A helical minibinder against a DUF664 protein

Our starting design is a 64-residue minibinder that lays two helices against a mostly helical site on its target, a DUF664 domain-containing protein from a Chloroflexia bacterium.

Target: MIPIARAIEASLAGLVGDALRQIDGVPGDDLNTWRPAAGLEDINTFAALLTHLLGAGEYWTLEAVGGHDLGRDRDAEFRTQTTAAHLRDRADRWLSAVGEVLGVLTEADLTRVPALDRGFSPTSGAADTPDDWTVADCLIHAIDHTATHLGHLQIQRQIWNAEHATGS

Starting design: NRLTENLLEIAAELLVAANSDEPTPEQRKKLERRIERVIGIIARYSGMTPEEALAEATKLAKEQ

The predicted pose of the binder on its target:
């Protein structure tokens, strides 16, 4: 594995580990149904945030770079009912598959433009993705997107903790 | 912080590539934009300023 690919793999693993830590001890009902504050109905559940984080991570690393056909349904991610165990298992499978994709990555691959223009926009907008994004851009975007939603999970966990404070 | 160290390593590797003789001017501009993006991630999650993160990544790049 080339040095930059090792650093990308380690970054994704660290970010995903931190993201999964945000649901430690959250009851399964809260995982799927609890939202911060009434009147903010567009706020996602923990399950939706983590499912979307993993779905985007899988898309950018396994499909965009690795050439897998995932059949991702982005809209369904925000309606997900799941368990912490299923999310952890999915993350483990993703990181294992990422290790295989990155394990065969060459420096020449970093400049390759993957075929992403088949009517799907990786940023959720049709045809908004720059046509000249290379494998390197896709991998950096995967890190950026994962880190962004980790930030959302961290804030959501802080609010959840404040409402469910132990010992007070 | 392991995450910060790993992100700094990515930035350092991109800096090594950008400062070499191999990239065309267009390829160098793309590398610089990727470096800027990684520096932005480091700043958001480490508490370093973008200037501090770039300086640290540059130091690591010179050690390679």
């Amino acid at each position: 594995m080339i040095p930059i690919a090792r650093a990308i793999e380690a970054s994704l693993a660290g970010l995903v580990g931190d993201a999964l830590r945000q649901i430690d001890g959250v009851p399964g009902d809260d995982l799927n149904t609890w939202r911060p504050a009434a009147g903010l109905e567009d706020i996602n559940t923990f399950a939706a945030l983590l499912t979307h984080l993993l779905g985007a991570g899988e898309y950018w690393t396994l499909e965009a770079v690795g050439g897998h056909d995932l059949g991702r349904d982005r809209d369904a991610e925000f309606r997900t009912q799941t368990t912490a165990a299923h999310l952890r298992d999915r993350a483990d499978r993703w990181l294992s598959a990422v290790g295989e994709v990155l394990g065969v990555l060459t420096e020449a691959d970093l400049t390759r433009v993957p075929a992403l223009d088949r009517g799907f926009s990786p940023t959720s907008g049709a045809a908004d993705t720059p046509d000249d994004w290379t494998v390197a851009d896709c991998l950096i975007h995967a890190i950026d997107h994962t880190a962004t939603h980790l930030g959302h999970l961290q804030i959501q966990r802080q609010i959840w903790n404040a409402e469910h404070a132990t010992g007070s | 912080n392991r995450l910060t160290e790993n992100l700094l390593e990515i930035a350092a590797e991109l800096l090594v590539a950008a400062n070499s003789d191999e990239p065309t001017p267009e390829q160098r501009k793309k590398l610089e934009r990727r470096i800027e993006r990684v520096i932005g991630i480091i700043a958001r999650y480490s508490g370093m300023t973008p200037e501090e993160a770039l300086a640290e990544a540059t130091k690591l790049a010179k050690e390679q």

The binder's first helix uses Leu3, Asn6, Glu9, Ile10, Glu13 and Leu14 to cover a largely nonpolar stretch of the target, from Ile4 to Leu15. Its second helix sets Val38 against target Ile140, while Lys30, Arg34, Arg37 and Arg44 form salt bridges with the target's Asp132, Asp137 and Asp144.

All structures and outcomes here are computed, and none has been confirmed by experiment. Each candidate is built on, and compared with, the best design so far, which we call the template.

We begin with L14A+I41V. Binder Leu14 rests on target Ile4, and Ile41 on target Asp144. Predicted affinity decreases sharply, and the model cannot place the binder reliably. Both substitutions remove nonpolar bulk, probably loosening the fit, but we cannot separate their effects.

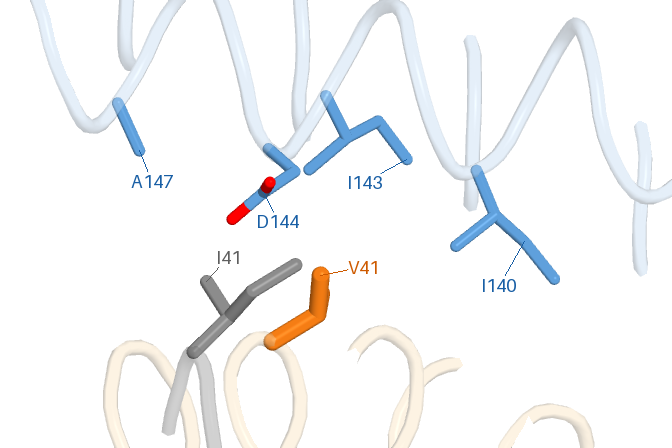
I41V near target Ile140, Ile143, Asp144 and Ala147, with the old side chain gray, the new one orange and target residues blue. Each close-up shows one of several predicted models, with close polar atoms joined by dashes; the text follows the consensus of the predictions, so the two can differ.

Q27E changes a second-helix glutamine with no lasting target contact. Predicted affinity increases, and this becomes the template. The glutamate makes no steady contact either, so the contacts do not explain the gain.

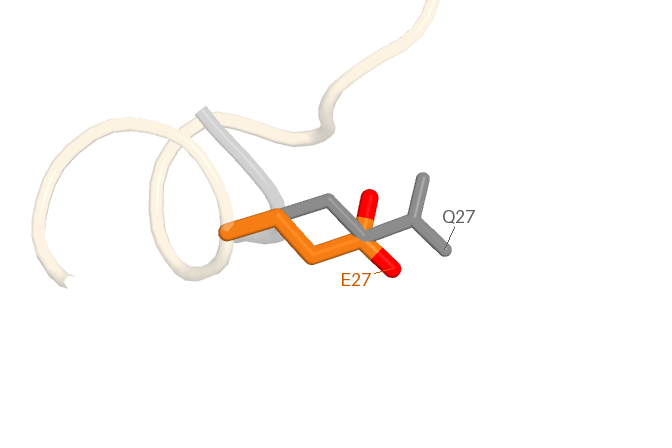
Q27E, with no target residue close enough to draw.

L31F+G40N alters two more second-helix residues that do not engage the target. The pair is predicted to be tolerated, without benefit, so the template stays. Phe31 only grazes target Thr111 and Asn40 finds no partner, leaving the interface much as it was.

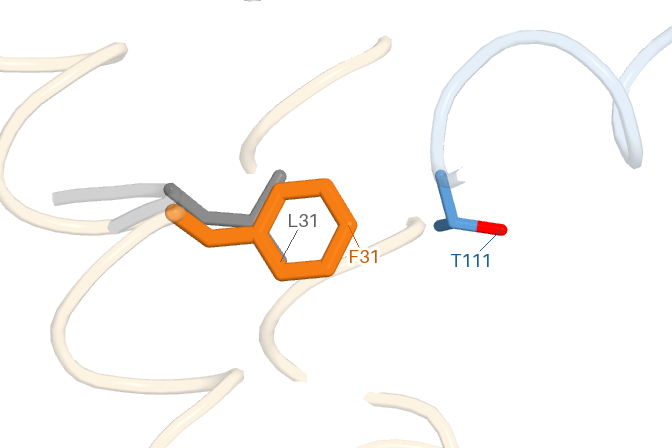
L31F beside target Thr111.

I41G removes a side chain that lies against target Ile143 and Asp144. This is predicted to be severely damaging, and no dependable binding arrangement emerges. Glycine leaves a gap and favors helices poorly, and either could account for the loss.

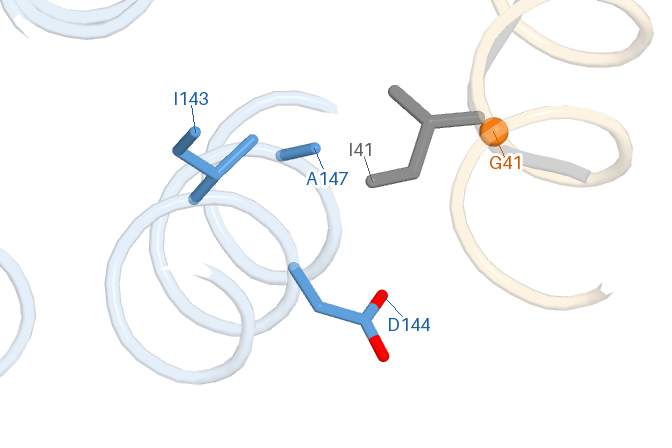
I41G laid onto the template's pose, with target Ile143, Asp144 and Ala147.

Q64R changes the binder's last residue, which sits in a loop without steady target contact. Predicted affinity is essentially unchanged, and we keep the template. The arginine also stays clear of the target, presumably too distant to matter.

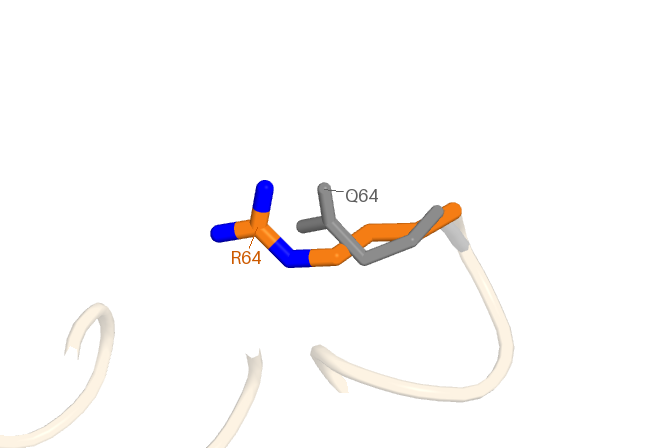
Q64R, with no target residue within drawing range.

In the first helix, L7R replaces a leucine that brushes target Ser11 and Ile143. Predicted affinity is far lower, and the binder's placement becomes uncertain. A long, charged side chain is probably hard to accommodate in this fairly nonpolar spot, however light the original contact.

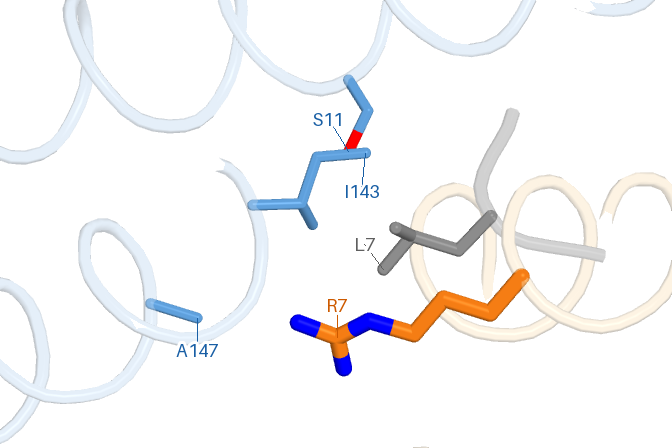
L7R with target Ser11, Ile143 and Ala147.

Now we take L31F alone, where the leucine has no regular partner on the target. Predicted affinity holds level, and the substitution is not kept. The ring makes no lasting contact, so in this setting its extra surface seems to go unused.

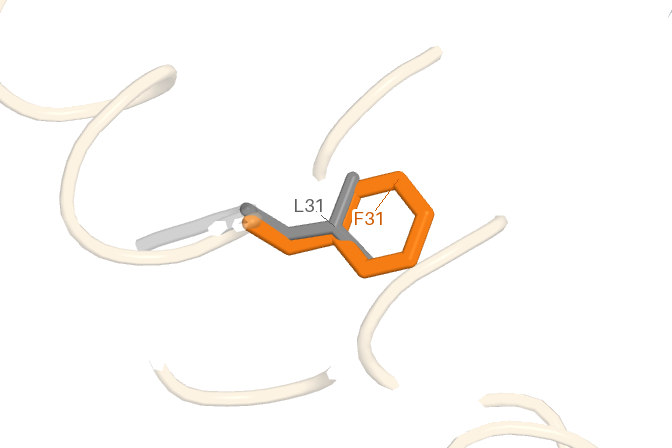
L31F, with no target residue near enough to show.

N6H changes a first-helix asparagine nestled against target Ala10 and Ser11. It is predicted to diminish binding greatly, and the model settles on no trustworthy complex. Histidine's rigid ring may be too bulky where the helices approach so closely.

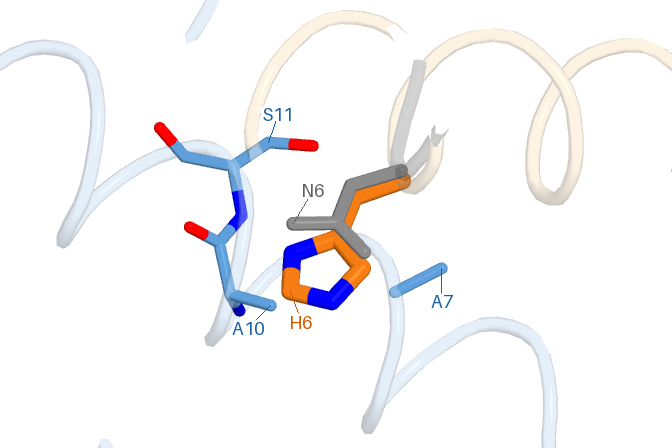
N6H laid onto the template's pose, with target Ala7, Ala10 and Ser11.

R37F replaces an arginine that lies along target Ile140, His141 and Asp144, hydrogen bonding to the histidine and forming a salt bridge with the aspartate. Predicted affinity decreases steeply, with no reliable docking. Phenylalanine offers nonpolar surface but can make neither polar bond, which likely explains much of the loss.

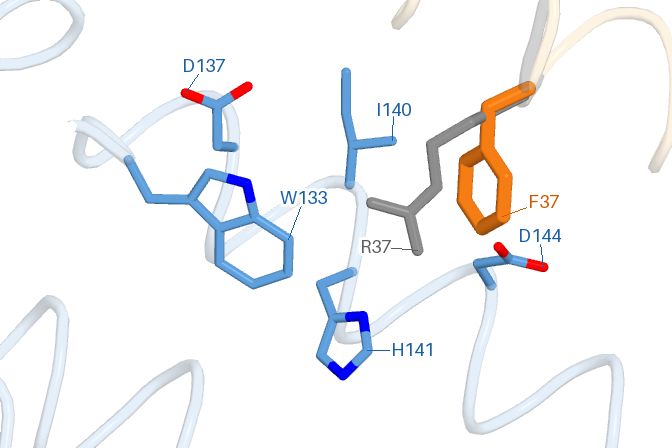
R37F laid onto the template's pose, with target Asp137, Ile140, His141 and Asp144.

I10L+R44N changes both helices. Binder Ile10 sits against target Ile4, Ala7 and Ile8, while Arg44 pairs with target Asp144. The combination is predicted to be heavily damaging. Leu10 exchanges Ile4 for Ile140 on the target, and Asn44 loses the salt bridge. Elsewhere, binder Leu3 and Glu13 gain contacts, while Asn6 slips off target Ser11 and Arg37 loses its packing with His141. The binder seems to have shifted, though either substitution could be responsible.

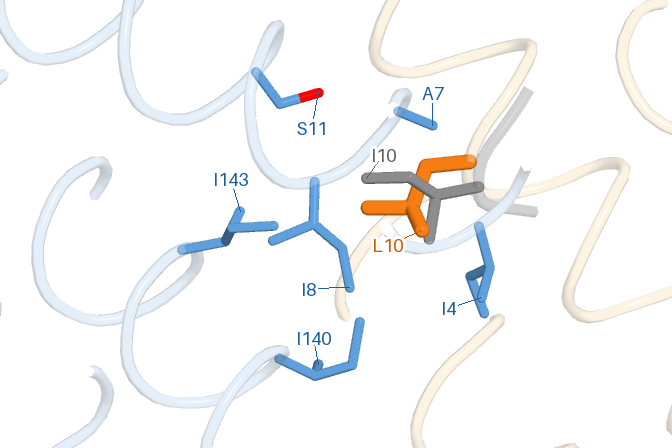
I10L among target Ile4, Ala7, Ile8 and Ile140.

Next is Y45F+Q64R. In the template, binder Tyr45 touches target Ala147 and Leu150 and hydrogen bonds to the backbone of Ala147 and Gly151, while Gln64 has no partner. Predicted affinity is higher, and both substitutions enter the template. Phe45 keeps the nonpolar contacts without the hydrogen bonds, Arg64 remains free, and binder Glu13 picks up target Pro3. Since Q64R alone made no difference, Y45F is the likelier cause. Perhaps the hydroxyl's bonds did not repay the cost of taking it out of water.

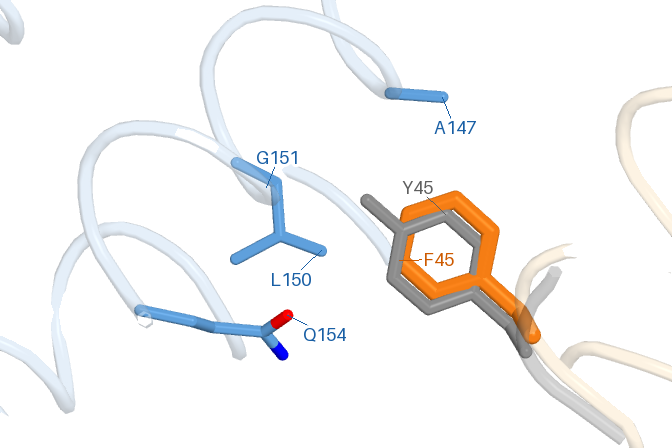
Y45F with target Ala147, Leu150, Gly151 and Gln154.

In L31F+R34Q, the leucine again starts without a partner. Binder Arg34 hydrogen bonds to target Thr134, lies against Ala136, Asp137 and Ile140, and forms a salt bridge with Asp137. The pair is predicted to boost binding, and we carry both forward.

Phe31 now settles against target Leu110 and Thr111. Gln34 hydrogen bonds to target Thr134 and Asp137 and still touches Ile140. Binder Glu27 reaches target Thr111, Lys30 trades its salt bridge with target Asp132 for simple contact, Ile41 leaves target Ile143, and Glu13 comes near the like-charged target Glu107. The shorter glutamine may let the ring seat itself, but R34Q is not tested alone, so the credit belongs to the pair.

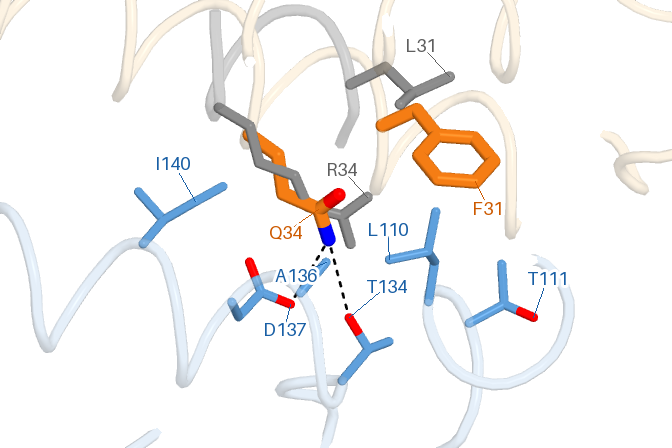
L31F+R34Q with target Leu110, Thr111, Thr134, Asp137 and Ile140.

E27R+R37G changes the glutamate now touching target Thr111 and the arginine bonded to target His141 and Asp144. Predicted affinity is lower, so the template stands. Arg27 keeps its contact with Thr111 and adds a hydrogen bond, and binder Glu13 moves away from target Glu107, but Gly37 merely skims target Ile140. Losing Arg37's bonds is a plausible cause, consistent with R37F, although the two substitutions are not separated here.

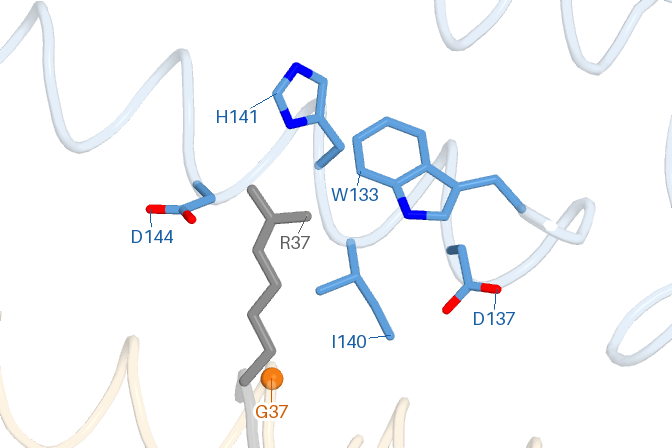
R37G with target Asp137, Ile140, His141 and Asp144.

R44L replaces the other arginine that pairs with target Asp144. The change is predicted to be tolerated but no better, and is not adopted. Leu44 makes no steady contact, while binder Gln34 gains one with target Ala136. This salt bridge appears dispensable, perhaps because Arg37 still serves the aspartate. That turns suspicion toward I10L in the earlier pair, though asparagine and leucine need not behave alike at position 44.

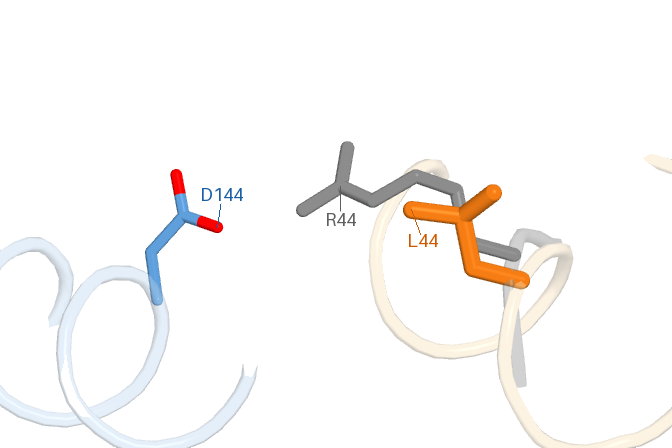
R44L beside target Asp144.

E27D+V38R shortens the glutamate against target Thr111 and replaces the valine against target Ile140. Predicted affinity decreases drastically, and the model finds no convincing placement. Forcing arginine into a snug nonpolar site is a likely problem, but aspartate's shorter reach and weaker helix preference could contribute.

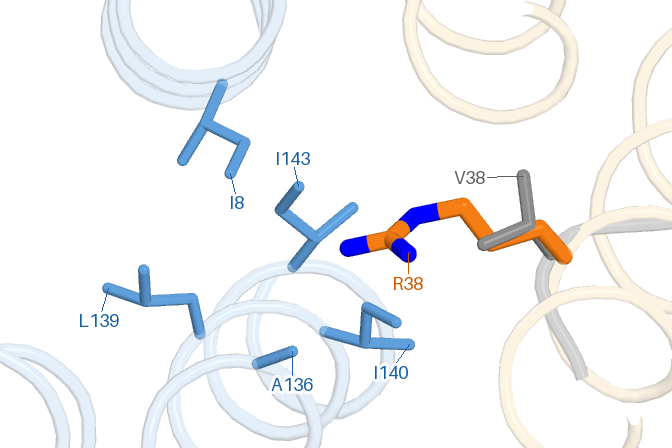
V38R laid onto the template's pose, with target Ile8, Ala136, Leu139, Ile140 and Ile143.

With I41R we return to the isoleucine resting on target Asp144. The predicted effect is a large loss of binding, and the binder has no well-defined position. Although arginine could in principle pair with the aspartate, this result and I41G together suggest that the site needs a compact, nonpolar side chain to fill it.

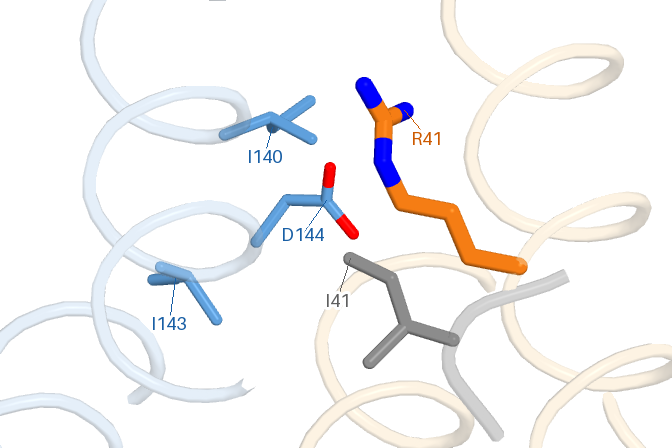
I41R with target Ile140, Ile143 and Asp144.

E13R reverses the charge of a first-helix residue that touches target Pro3 and Ile4 and lies near Glu107. Predicted affinity hardly moves, and the template stays. Arg13 keeps both contacts and removes the like-charge pairing, suggesting that the side chain's hydrocarbon stem matters more here than its charge.

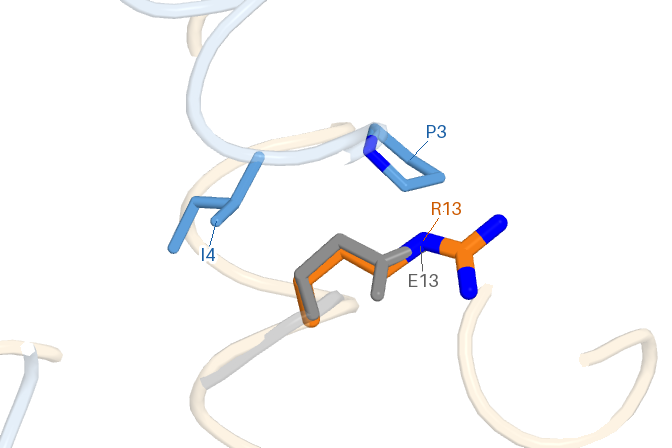
E13R with target Pro3 and Ile4.

The best design overall therefore carries Q27E+L31F+R34Q+Y45F+Q64R. Its predicted affinity is far higher than the starting design's, and its interface is modelled with confidence.

Final design: NRLTENLLEIAAELLVAANSDEPTPEERKKFERQIERVIGIIARFSGMTPEEALAEATKLAKER

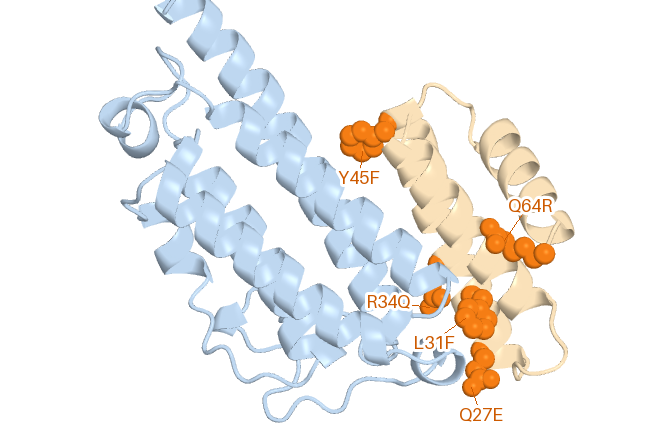
The whole final complex, with the target pale blue, the binder pale orange and side chains that differ from the start as orange spheres.

So what does this target want? The predictions favor closely fitted nonpolar side chains at the center: binder Ile10 and Leu14 over the target's Ile4 region, Leu7 near target Ile143, Val38 on target Ile140 and Ile41 beside target Asp144. The evidence is most direct for positions 7 and 41, since the others change only in pairs. Binder position 6 favors a small side chain such as asparagine against target Ala10.

Along the target's acidic stretch, the predictions favor binder Arg37 bonded to His141 and Asp144, and Gln34 bonded to Thr134 and Asp137. In the final model, binder Arg33 also bridges target Asp132 and Asp137. Around these, the favored choices are Phe31, together with Gln34, to reach target Leu110 and Thr111, Phe45 against target Ala147, and glutamate at position 27. Binder positions 13, 44 and 64 appear more forgiving.

The predictions argue against arginine in the nonpolar center, shrinking Ile41 to glycine, putting histidine at position 6, and giving up the polar bonds of Arg37.